Interviewer: The target is a transglutaminase-like superfamily protein from Actinomycetes.

Its sequence is: MTTPSALDRPDAVPLRRRMAAKAAVGVARLLAPLPPRRLRAVLGVVRRGARPADVATAKSARDAVLAASLTCLGPRGCLPRSIAVALLCRAGGTWPTWCVGVRVLPPFGAHAWVEADGRLVDEGVPVDYFRRLVTVPPVEPGHRARR

The starting binder is: SPELEELVNDAIAYGLLWLENNDKEDYDVMAEKVRVEREGDILYVYVTLYVKFLDTGEFKTYNFTLAFDGREFKLESLVITQ

Computed backbone of the complex, before any changes:
Amino acid sequence: MTTPSALDRPDAVPLRRRMAAKAAVGVARLLAPLPPRRLRAVLGVVRRGARPADVATAKSARDAVLAASLTCLGPRGCLPRSIAVALLCRAGGTWPTWCVGVRVLPPFGAHAWVEADGRLVDEGVPVDYFRRLVTVPPVEPGHRARR
Amino acid sequence: SPELEELVNDAIAYGLLWLENNDKEDYDVMAEKVRVEREGDILYVYVTLYVKFLDTGEFKTYNFTLAFDGREFKLESLVITQ
């Protein structure tokens, strides 16, 4: 049920992982003000060389980002949070699908999130809940193999 | 056309993220409209967002004029009306 105050620290994220998550948040906060096409271009370059993240990897990165940053936990924090999750995955050699879009039901506000294995990562809604406007998926493996 | 569809979606995202970054009040976007006009090598993308602010119940219309040079949008104007 409720955790006692003596356990007020987040569930154990190793120090090295916490520092990596803080670095990813810092970079994400610098990128977040960019216009959407610029974000698409920058993240499109950053994803190169990474393998697709699975759900477990993307969820672990999201948990680490939430634990590492209070600023990404605010109501308006979804954009830098989503970028930080993708960057943390990239540091570990993977890339999730990074997304910006709108909810299909009221309120039709903007949201930013990540997907892996065709599933939303910890959004608590069906995959069809969002209309995707901007996506940066992993690079296709077959395309890479031709070189 | 897939290219035009992507451009339109990017333009809508531009307006929505502008709202998120520049307006602090909770809001609901009631509708959006997009119109594209070519003028030489520039595509002009007009994005209209119909916004209801949840705390006050006020409605505002955000009219973005975006100029697309083939690579990036430039915000030419934003007209906000009630």

Designer: All the structures and binding effects we discuss are computed predictions, not experimental measurements.

Interviewer: What happens with D10->K in the binder?

Designer: It is predicted to bind far worse. D10, on the binder's first helix, lies against target R37 and forms salt bridges with both R37 and R40. With lysine, the binder has no reliable placement. The likely cause is that a positive charge now faces those arginines, turning attraction into repulsion. The starting design remains the incumbent.

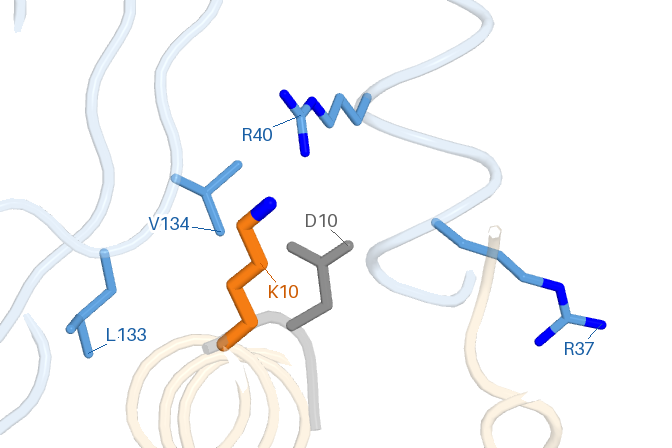
D10->K is shown with the old side chain in gray, the new one in orange and target residues R37, R40, L133 and V134 in blue. Here and below, any dashes link polar atoms that lie close in one sampled model; only those that persist from model to model count as bonds in the text.

Interviewer: And N9->Y, next door?

Designer: That candidate is far inferior by the score and is dropped. Asparagine rests against target L133, and so does tyrosine, so the contacts alone don't explain the loss.

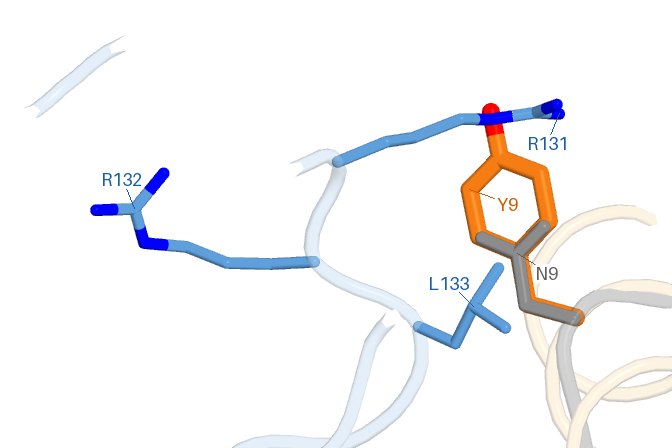
N9->Y is shown with target R131, R132 and L133.

Interviewer: How does N9->W fare?

Designer: It too is predicted to bind much worse than the incumbent. Where asparagine meets L133 on a target strand, tryptophan leaves the binding arrangement uncertain. Its large rings may be hard to accommodate there.

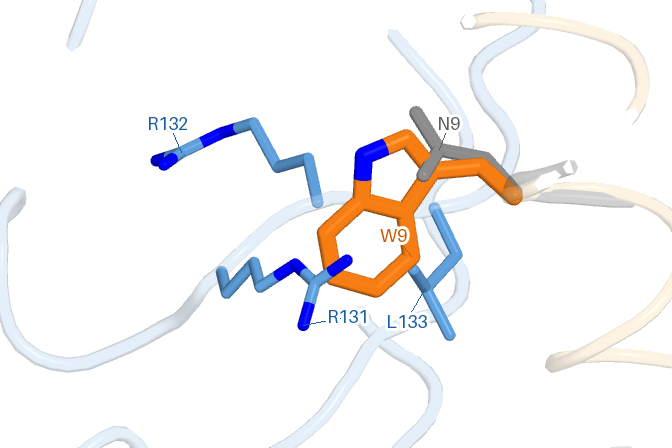
N9->W, laid onto the earlier design's pose, appears with target R131, R132 and L133.

Interviewer: What about N9->L?

Designer: By the score, it is again far inferior. Leucine might seem a natural partner for target L133, yet no dependable complex emerges. Since it is close to asparagine in size, bulk is probably only part of the story, and the amide's shape or polarity may matter. N9 stays.

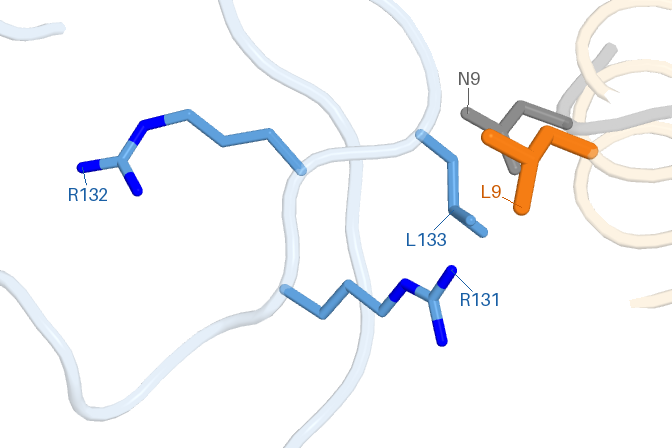
N9->L is shown beside target R131, R132 and L133.

Interviewer: What does Y27->W do on the binder's first strand?

Designer: Predicted binding is about the same. Tyrosine only grazes target R76, P107 and A110, whereas tryptophan settles against A110. Binder D28 gains a hydrogen bond to the backbone of target G109, while binder E20 loses its salt bridge to R76. These changes may cancel out, and the incumbent keeps its tyrosine.

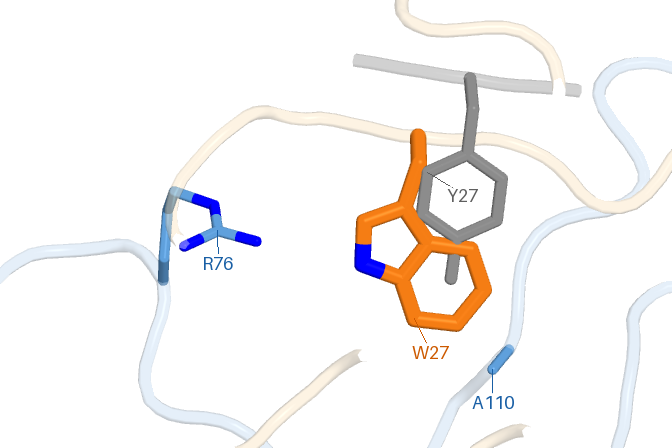
Y27->W is shown with target R76 and A110.

Interviewer: And E25->D, in the loop before that strand?

Designer: It is roughly level by the score and isn't kept. E25 has a backbone hydrogen bond with target R76, while the shorter aspartate keeps the charge but makes only faint contact. That bond appears dispensable.

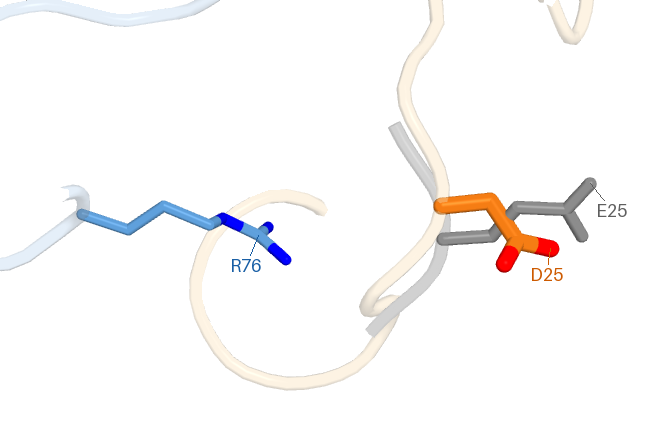
E25->D is shown with target R76.

Interviewer: How about R71->G, in another binder loop?

Designer: This candidate is predicted to bind about as well as the incumbent, which stays. The backbone hydrogen bond with target R37 fades to a glancing touch. Elsewhere, binder L7 comes against R37, binder L17 loses contact with target P36, and binder K24 loses its backbone hydrogen bond with target R76. On balance, the arginine at 71 seems to add little.

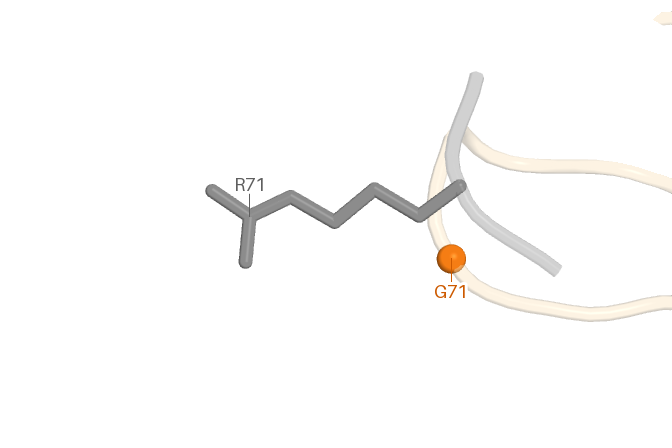
R71->G is shown with no target residue close enough to be drawn.

Interviewer: What about N9->F, on the binder's first helix?

Designer: It is far inferior by the score, so the incumbent keeps N9. Asparagine sits against target L133, but with phenylalanine the position of the binder is unresolved. All four replacements are larger and less polar than asparagine, which suggests that this spot suits a compact, polar side chain.

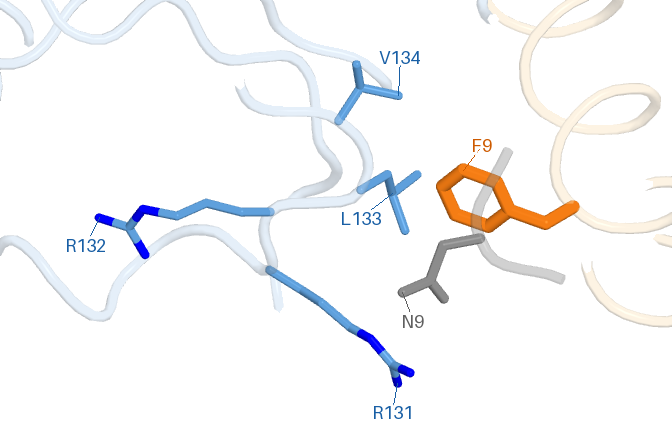
N9->F is shown with target R131, R132, L133 and V134.

Interviewer: What comes of D28->G, on the binder's first strand?

Designer: It is essentially a tie by the score, so D28 remains. The aspartate touches target P107 and hydrogen-bonds to the backbone of F108, whereas glycine merely brushes F108 and G109. Binder M30 picks up a contact with F108, which may compensate.

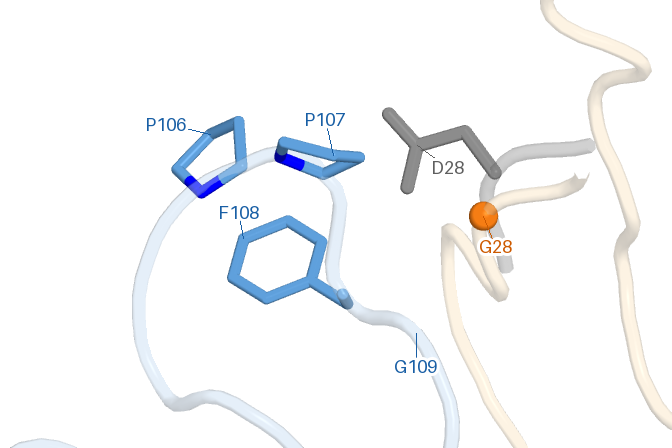
D28->G is shown with target P106, P107, F108 and G109.

Interviewer: Back on the first helix, what about A13->Y?

Designer: The candidate is predicted to bind far worse and is set aside. Alanine's methyl group nestles against target P36 and L133, but with tyrosine the binder cannot be placed with confidence. I infer that the helix sits too close to the target here to admit a ring.

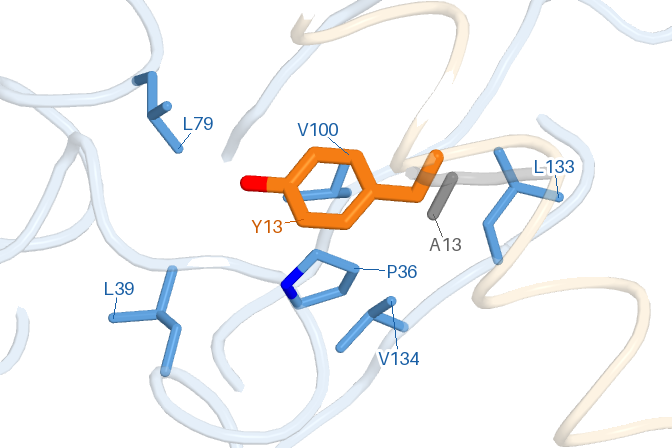
A13->Y is shown with target P36, L39, L79, V100, L133 and V134.

Interviewer: And K52->R, on the binder's second strand?

Designer: Predicted binding hardly moves, and the incumbent holds. Neither side chain has a lasting contact with the target, and both are positive, so the interface presumably sees little difference.

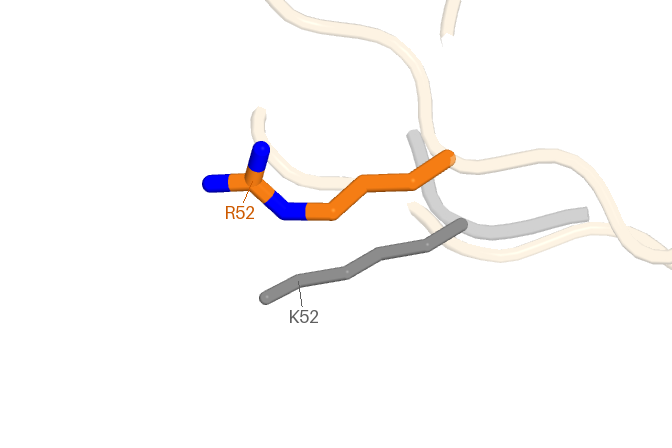
K52->R is shown with no target residue near enough to be drawn.

Interviewer: What does K24->A do?

Designer: It comes out about even by the score and isn't carried forward. K24 has a backbone hydrogen bond with target R76, while alanine maintains no contact. As at position 25, a single link from this loop seems expendable.

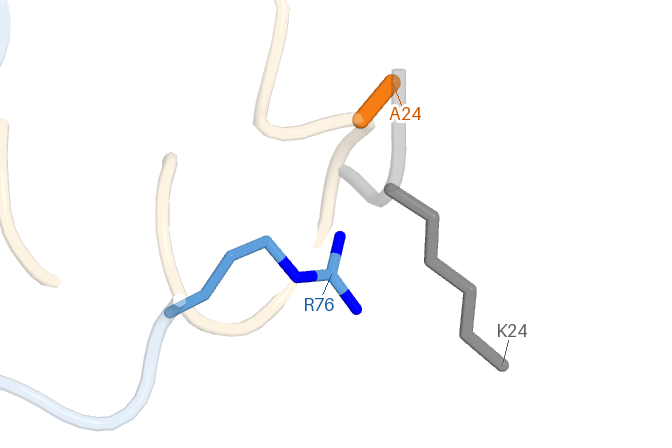
K24->A is shown with target R76.

Interviewer: How does E20->M fare on the first helix?

Designer: It is predicted to bind better and becomes the incumbent. Glutamate forms a salt bridge with target R76, whereas methionine lies against target C78, L79, A110 and H111. A flexible, nonpolar side chain can mould itself to that largely hydrophobic patch. Covering it is probably worth more than a charge pair that must compete with water.

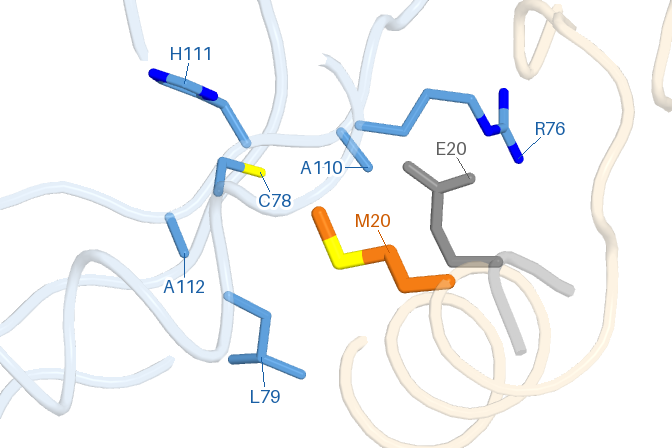
E20->M is shown with target R76, C78, L79, A110, H111 and A112.

Interviewer: With M20 in place, what about E25->V?

Designer: The score puts it alongside the new incumbent, so E25 stays. Valine leans on target R76 in place of the backbone hydrogen bond, and binder D26 loses the salt bridge it has with R76 in the incumbent. The loop apparently has several comparable ways to meet that arginine.

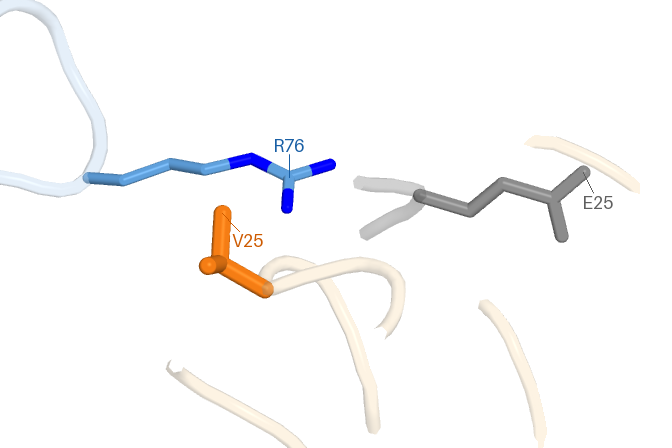
E25->V is shown with target R76, the old binder laid onto the new pose.

Interviewer: And R71->D?

Designer: Binding is predicted to be much the same, and the substitution isn't adopted. The backbone hydrogen bond with target R37 survives the charge reversal. Taken with the glycine candidate, this suggests that the side chain at 71 matters little, even with a target arginine nearby.

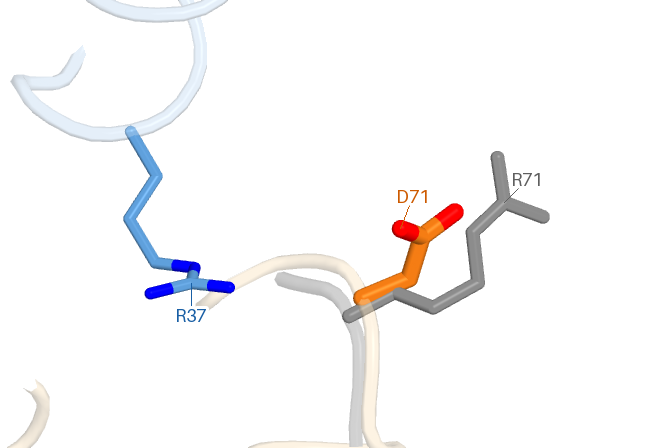
R71->D is shown with target R37.

Interviewer: What happens with E32->M, on the first strand?

Designer: It is superior by the score and takes over as the incumbent. Glutamate's salt bridge with target R131 gives way to methionine contacts with target V102 and F108, and binder N9 gains a hydrogen bond to R131. Burying nonpolar surface plausibly drives the gain, though the new hydrogen bond may share in it.

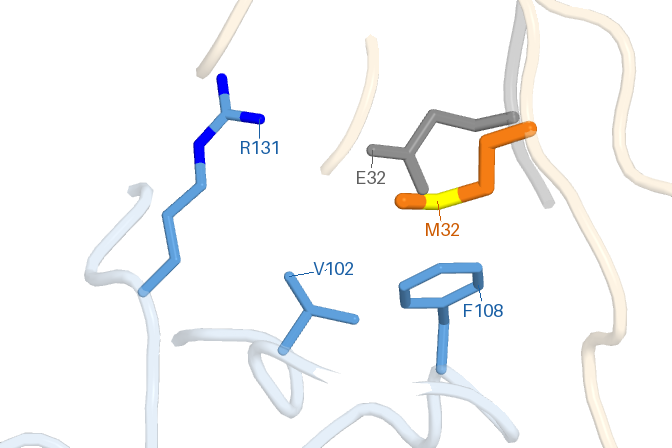
E32->M is shown with target V102, F108 and R131.

Interviewer: Which design is best overall?

Designer: The one carrying E20->M and E32->M. It is predicted to bind far better than the start, with a confidently modelled interface.

Its sequence is: SPELEELVNDAIAYGLLWLMNNDKEDYDVMAMKVRVEREGDILYVYVTLYVKFLDTGEFKTYNFTLAFDGREFKLESLVITQ

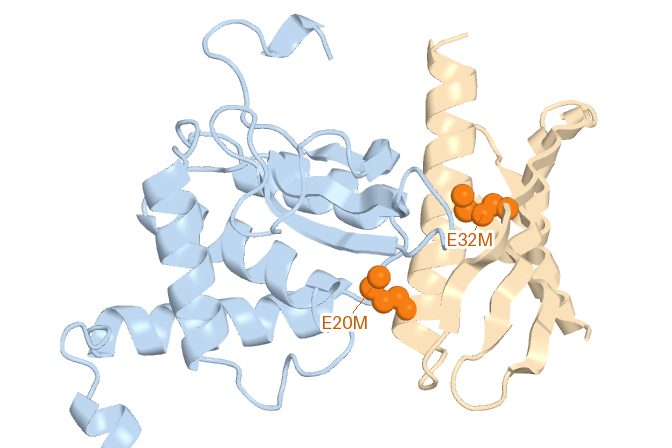
The whole final complex is shown with the target in pale blue, the binder in pale orange and the side chains changed by E20->M and E32->M as orange spheres.

Interviewer: So what does this target want from a binder?

Designer: The predictions favor a first helix with an acid at position 10, facing target R37 and R40, supported by binder E6 pairing with R40. They favor asparagine at 9 and a small side chain at 13, both against target L133. Binder I12, Y14, L16 and L17 extend the nonpolar face, though no candidate tests them.

At binder positions 20 and 32, they prefer flexible, hydrophobic methionine to salt-bridging glutamate, reaching target C78, L79 and A110 from 20, and V102 and F108 from 32. Binder positions 24, 25, 27, 28, 52 and 71 tolerate the substitutions tried, without clear benefit. What the predictions say to avoid is a positive charge at 10, an aromatic residue or leucine at 9, and a bulky ring at 13.